User: The target is a DUF2442 domain-containing protein from Bacillales.

Target sequence: MILINKVDPIPGMDGWLLIDFTDGSKKFVDIKPHMEGVLEQLKDREFFGKVFVDNELKTVTWPGELDLDPDQLYREGIDLIEIKKMIEVAKDNNFLERA

Starting nanobody, numbered sequentially along the chain: QVQLQESGGGLVQAGGSLRLSCAASGRTFNTNFRGWYRQAPGKEREFVATIIYDGKANYADSVKGRFTISRDNAKNTVYLQMNSLKPEDTAVYYCAAVKGLSLDFRYDDPADYDYWGQGTQVTVSS

Model: Every structure and binding outcome discussed here is computed, not measured.

User: What does L101E+F105M do in the nanobody's CDR3?

Model: It ranks lower than the start, which remains the running best. Binder Leu101 originally rests against target Val38 and Leu66, and binder Phe105 also meets Val38. The variant has no reliable pose, but a charged glutamate plausibly suits this nonpolar patch poorly.

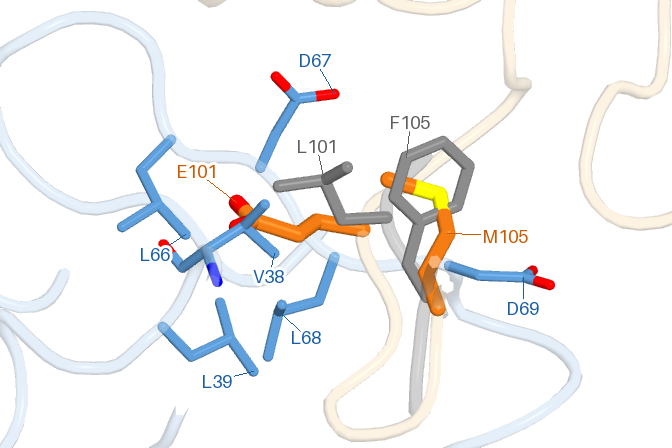
L101E+F105M overlaid on the earlier pose near target Val38 and Leu66, with old side chains gray, new ones orange and target residues blue. The close-ups each come from a single predicted structure, whose polar contacts are dashed; the discussion ignores those that don't recur across predictions.

User: How about N30W+L103M?

Model: This is a poorer predicted binder. In the starting design, CDR1 Asn30 only grazes the target, while CDR3 Leu103 sits against target His34, Gln72 and Leu73. The variant cannot be placed with confidence, so either the bulky tryptophan or the flexible methionine could be responsible.

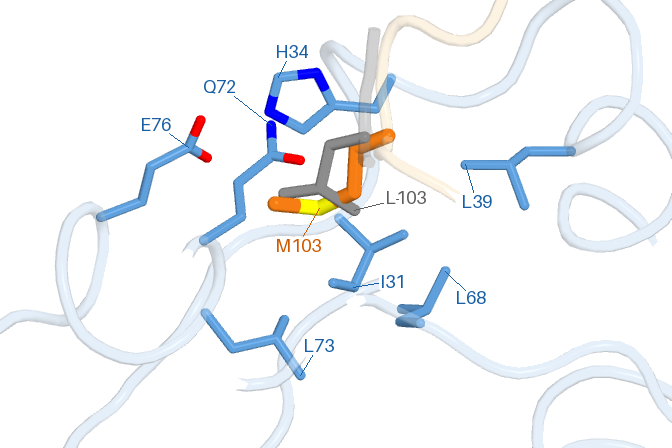
L103M near target His34, Gln72 and Leu73.

User: And F29W+Y53I?

Model: The pair is expected to reduce affinity. Beforehand, CDR1 Phe29 touches target Leu57, and CDR2 Tyr53 hydrogen-bonds to target Gln41 and the Val38 backbone. Isoleucine has no hydroxyl for such bonds, which may matter, although the new contacts are uncertain.

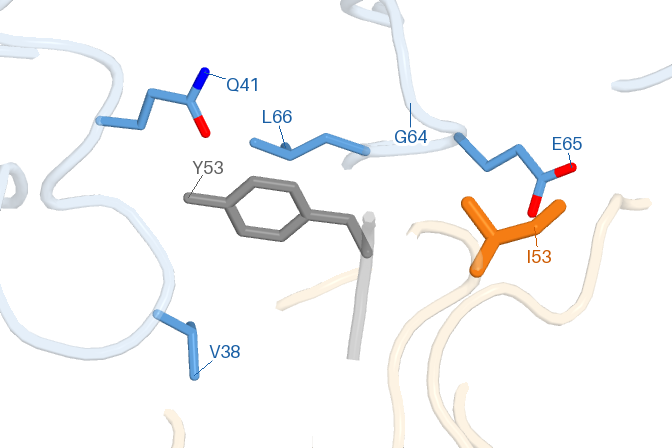
Y53I overlaid on the earlier pose beside target Val38, Gln41 and Leu66.

User: What happens with L103M+D104T?

Model: The design ranks lower. Binder Asp104 hydrogen-bonds to target His34 but lies near the like-charged target Glu76. Threonine would remove that repulsion, yet alongside Met103 no benefit shows, and no dependable pose emerges to explain why.

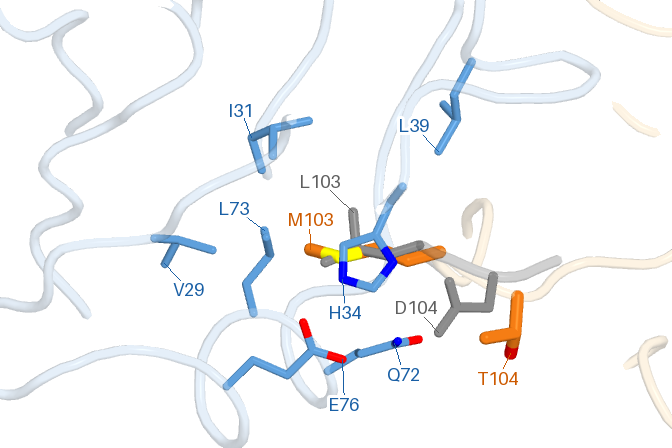
L103M+D104T near target His34, Leu73 and Glu76.

User: How does Y53F+L103D fare?

Model: It is a poorer predicted binder than the start. The binder loses the hydrogen-bonding hydroxyl of Tyr53 and gains a charge where its Leu103 meets target Leu73. Either could be costly, and the binding geometry is unresolved.

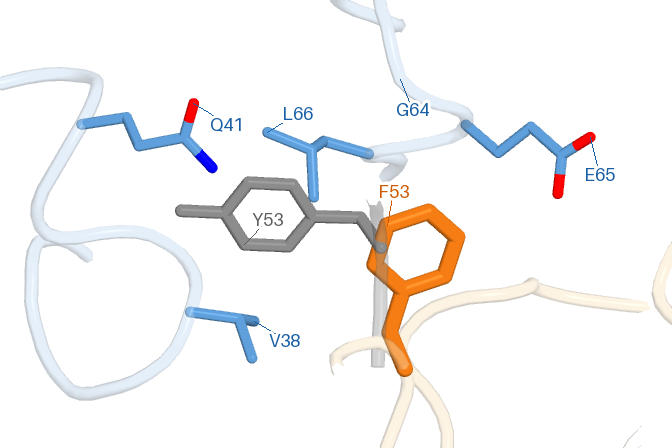
Y53F beside target Val38 and Gln41.

User: What about G100Y+L101I?

Model: This design ranks higher and becomes the running best. CDR3 Gly100 hardly reaches the target, whereas Tyr100 lies against target Leu57, Thr59, Leu68, Asp69 and Pro70 and hydrogen-bonds to the Leu57 backbone. Binder Ile101 retains leucine's contact with target Leu66 and its backbone bonds to Asp67 and Asp69. Binder Lys99 trades a salt bridge with target Asp71 for contact with Leu57. The surface covered by the new ring is a likely source of the gain, though neither mutation is tested alone.

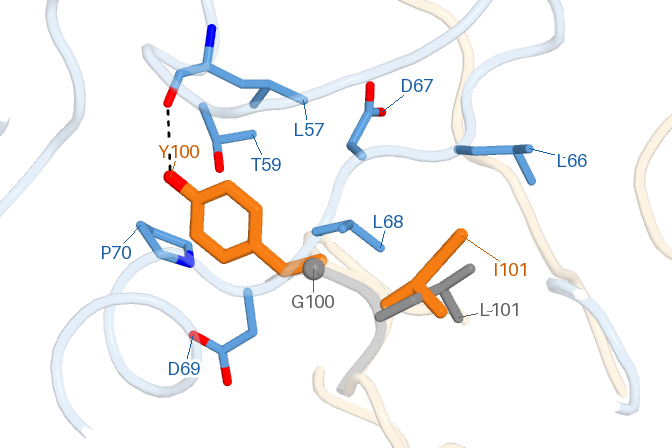
G100Y+L101I with target Leu57, Thr59, Leu66 and Pro70.

User: From there, what does F33W+Y100R do?

Model: It is expected to reduce affinity greatly. CDR1 Phe33, which touches target Val38, grows larger, and binder Tyr100 gives way to a flexible, charged chain. With no trustworthy pose, lost aromatic packing is only a possible explanation.

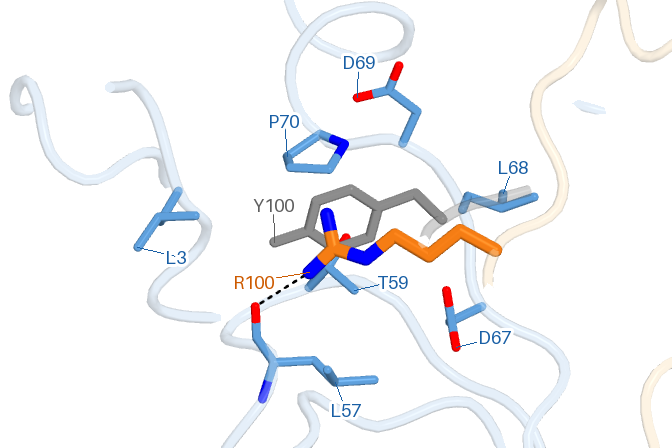
Y100R near target Leu57, Asp69 and Pro70.

User: And S102D+L103Y?

Model: That ranks far lower. In the running best, binder Ser102 hydrogen-bonds to target Gln72, and binder Leu103 nestles among target His34, Leu68, Gln72 and Leu73. The variant's placement is unclear, but added negative charge near an acidic surface, or a hydroxyl among leucines, could be unfavorable.

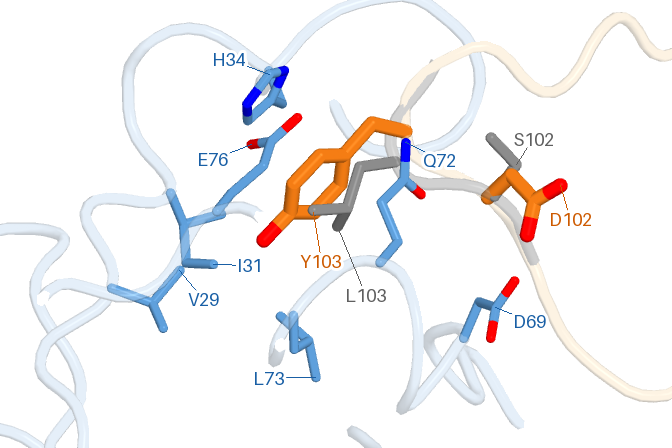
S102D+L103Y near target His34, Asp69, Gln72 and Leu73.

User: What comes of N30H+I101K?

Model: The result is a much poorer predicted binder. Before the change, binder Asn30 hydrogen-bonds to target Glu65 and binder Ile101 contacts target Leu66. Burying lysine's charge there is probably costly, though no convincing pose is available to check.

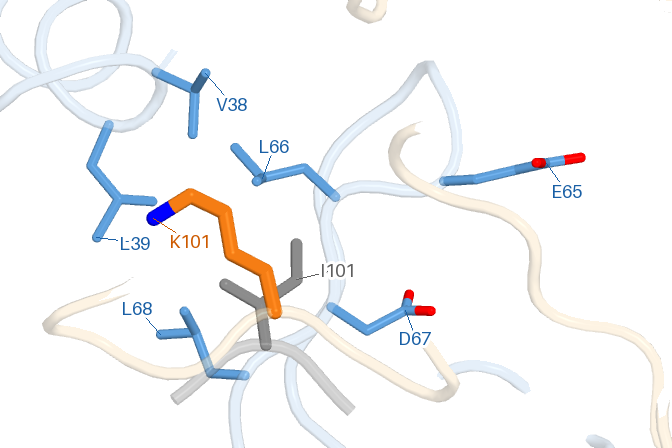
I101K beside target Val38, Leu39 and Leu66.

User: What about T28R+L103F?

Model: It is expected to enhance affinity greatly, and both mutations join the running best. In CDR1, Thr28 hydrogen-bonds to target Glu56, whereas Arg28 forms salt bridges with target Asp54 and Asp67 and leans on Asp54 and Leu57. In CDR3, Phe103 keeps leucine's packing partners and also reaches target Leu39 and Glu76, retaining the backbone bond to Gln72 but not His34.

Elsewhere, binder Ile101 gains contact with target Val38 and Leu39, while binder Tyr100 loses its hydrogen bond. Charge pairing and a better-filled pocket may both contribute.

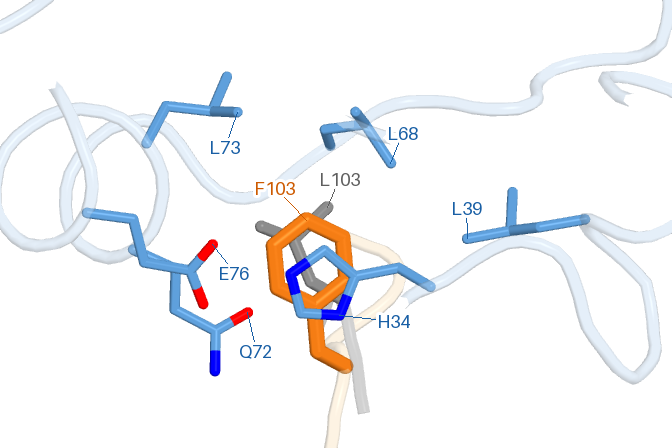
L103F among target His34, Leu39, Leu68, Gln72, Leu73 and Glu76.

User: How does F33H+D104M compare with that?

Model: It ranks far lower. Binder Phe33 rests on target Val38, but the more polar His33 finds no lasting contact. Binder Met104 bonds to target Gln72 through its backbone, replacing aspartate's side-chain bond. Binder Asn30 also loses hydrogen bonds to target Glu65 and Asp67, so a loosened CDR1 may be part of the cost.

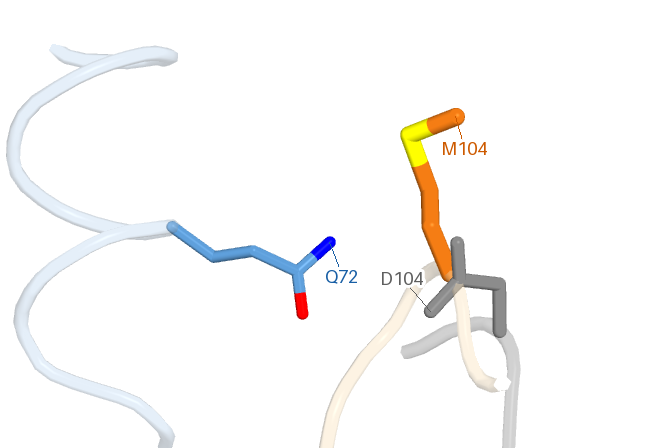
D104M beside target Gln72.

User: And I52K+F103L?

Model: This pair is expected to reduce affinity sharply. CDR2 Ile52 only brushes target Val38, and Lys52 makes no stable contact. Returning to leucine at binder position 103 gives up target Leu39, Leu73 and Glu76, suggesting an underfilled pocket, though the lysine may also count.

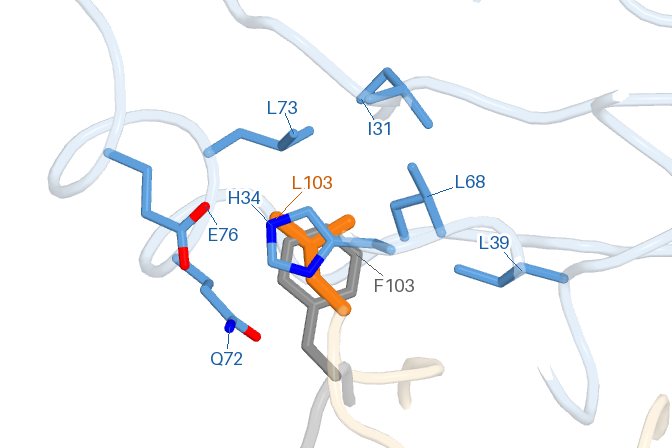
F103L among target His34, Leu39, Leu73 and Glu76.

User: What does T31A+Y100R give?

Model: A far poorer predicted binder, with no settled pose. Alanine lacks the hydroxyl with which CDR1 Thr31 bonds to target Glu65, and arginine replaces the ring lying on target Thr59, Leu68, Asp69 and Pro70. Both designs with Y100R fall steeply, but each carries another mutation.

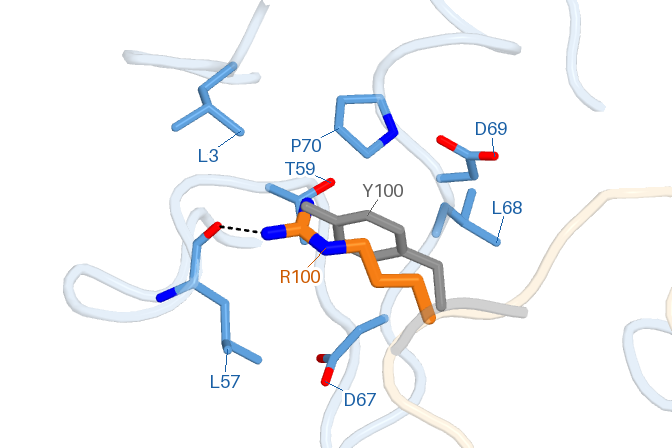
Y100R near target Thr59, Leu68, Asp69 and Pro70.

User: How about N32Y+I101V?

Model: It ranks much lower. CDR1 Asn32 hydrogen-bonds to the backbone of target Gly64 and Glu65, while Tyr32 merely lies against them. Binder Val101, a carbon smaller than isoleucine, keeps target Leu39 and Leu66 but misses Val38. Binder Asn30 and Ser102 lose hydrogen bonds too, so both polar and nonpolar fit seem to suffer.

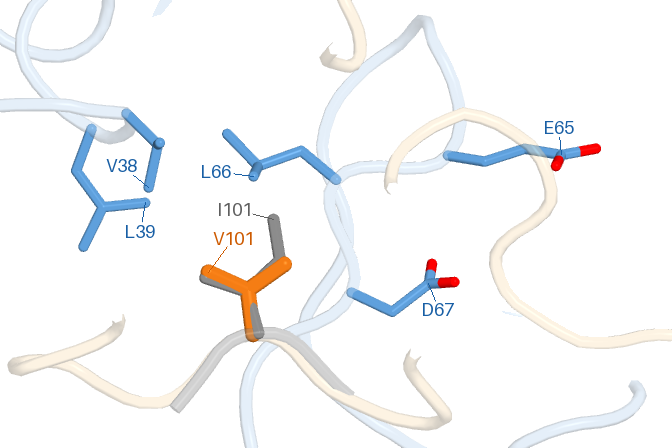
I101V beside target Val38, Leu39 and Leu66.

User: What is the effect of T31R+F103L?

Model: It is expected to reduce affinity. Binder Arg31 replaces threonine's side-chain hydrogen bond to target Glu65 with a salt bridge, but binder Arg28 loses its bridges to target Asp54 and Asp67. Binder Leu103 falls short of target Leu39 and Glu76. The new charge pair apparently cannot offset these losses.

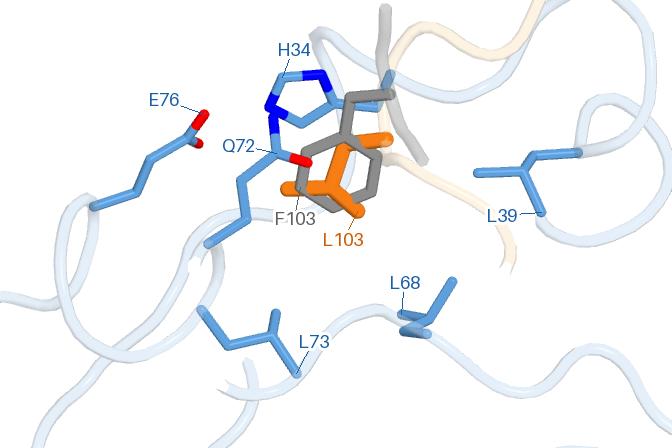
F103L with target Leu39, Leu68 and Glu76.

User: And N32S+F103H?

Model: The design ranks far lower, and its pose shifts. Binder Ser32 still bonds to target Glu65, but no longer to Gly64. Binder His103 touches target His34 and Glu36, leaving the leucines that phenylalanine contacts, and binder Arg28 loses its salt bridges. Histidine may be too polar for that pocket.

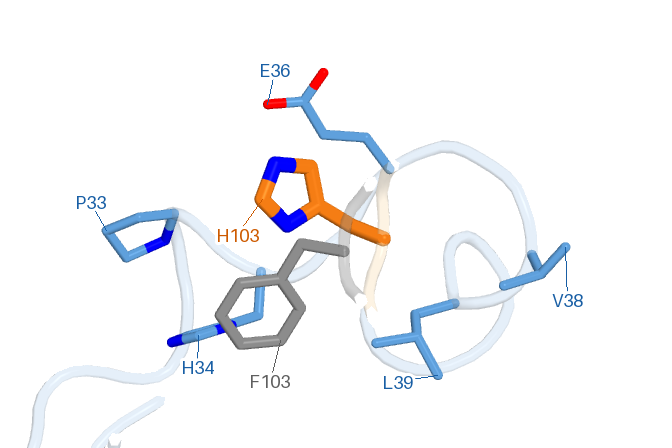
F103H near target His34 and Glu36, with the old binder overlaid on the new pose.

User: Where does F29T+F103Y land?

Model: It is a much poorer predicted binder. Binder Phe29 by now only skims target Glu65, and Thr29 holds no contact. Binder Tyr103 stays in the pocket but loses target Leu73 and Glu76, while binder Asn30 loses hydrogen bonds. The extra hydroxyl may fit badly, or Phe29 may help shape CDR1.

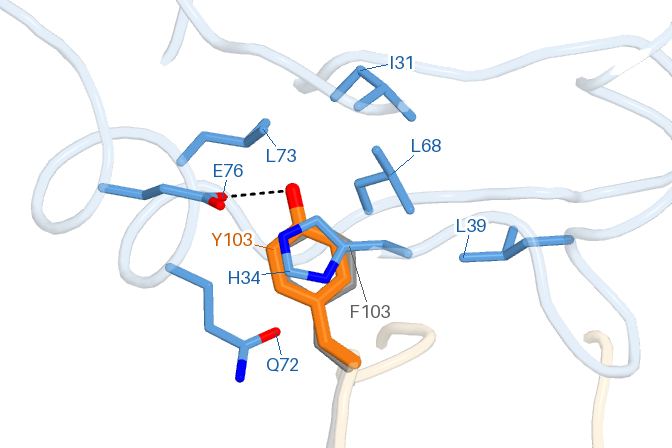
F103Y among target His34, Leu39, Leu68 and Leu73.

User: What about R28H+I101L?

Model: These mutations are expected to reduce affinity substantially. Binder His28, shorter and mostly uncharged, meets target Glu56 instead of bridging to Asp54 and Asp67. Binder Leu101 keeps backbone pairing and contact with target Leu66, but loses Val38 and Leu39. Both the lost charge and the altered branching could matter.

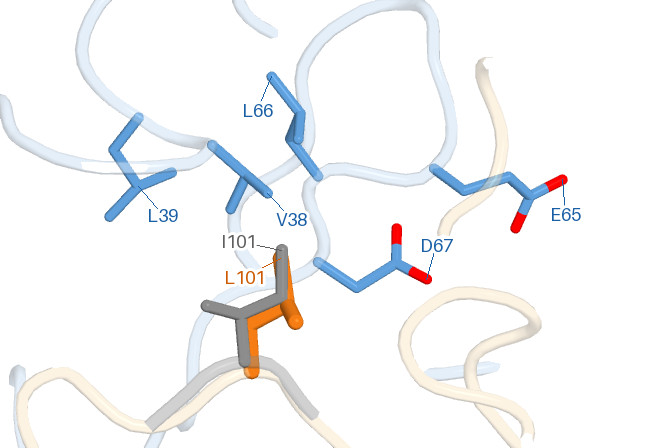
I101L beside target Val38, Leu39 and Leu66.

User: And R28E+F103G?

Model: It ranks far lower. No credible pose is found, but glutamate would presumably be repelled by target Asp54 and Asp67, the partners of binder Arg28. Glycine leaves no side chain for the pocket that binder Phe103 fills.

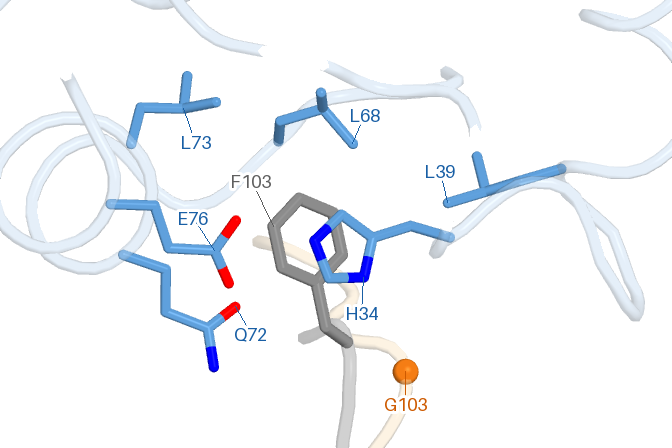
F103G overlaid on the earlier pose among target His34, Leu39, Leu68 and Leu73.

User: Which design is best overall?

Model: The one carrying T28R+G100Y+L101I+L103F. It ranks far higher than the start, and its interface is predicted with moderate confidence.

Final sequence: QVQLQESGGGLVQAGGSLRLSCAASGRRFNTNFRGWYRQAPGKEREFVATIIYDGKANYADSVKGRFTISRDNAKNTVYLQMNSLKPEDTAVYYCAAVKYISFDFRYDDPADYDYWGQGTQVTVSS

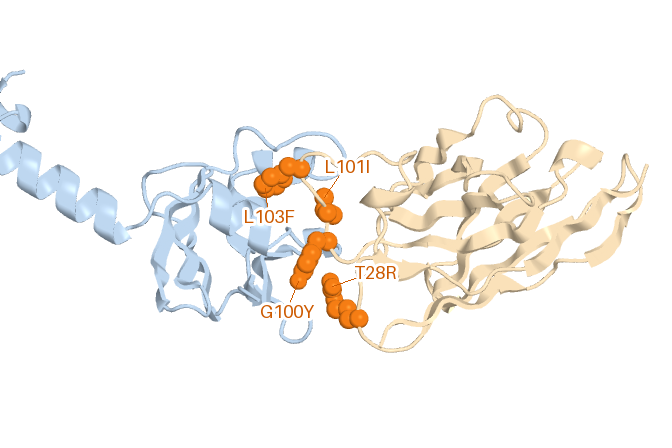
The final complex, with the target pale blue, the binder pale orange and the side chains changed from the start as orange spheres.

User: What does this target want from a binder?

Model: The predictions favor a CDR3 with closely fitted, largely nonpolar side chains. That means a tyrosine at 100 over target Thr59, Leu68, Asp69 and Pro70, and an isoleucine at 101 against target Val38, Leu39 and Leu66, its backbone paired with Asp67. At 103, it means a phenylalanine in the pocket lined by target His34, Leu39, Leu68 and Leu73. Alongside, binder Ser102 and Asp104 hydrogen-bond to target Gln72.

In CDR1, they favor a long, positive side chain at 28 for target Asp54 and Asp67, small hydrogen-bonding residues at 30 to 32 for target Gly64, Glu65 and Asp67, and phenylalanine at 33 against target Val38.

Because the mutations come in pairs, each single-position preference is an inference. With that limit, the predictions argue against losing the binder's positive charge at 28, placing charges at 100, 101 or 103, trimming or rebranching Ile101, and making Phe103 smaller or more polar.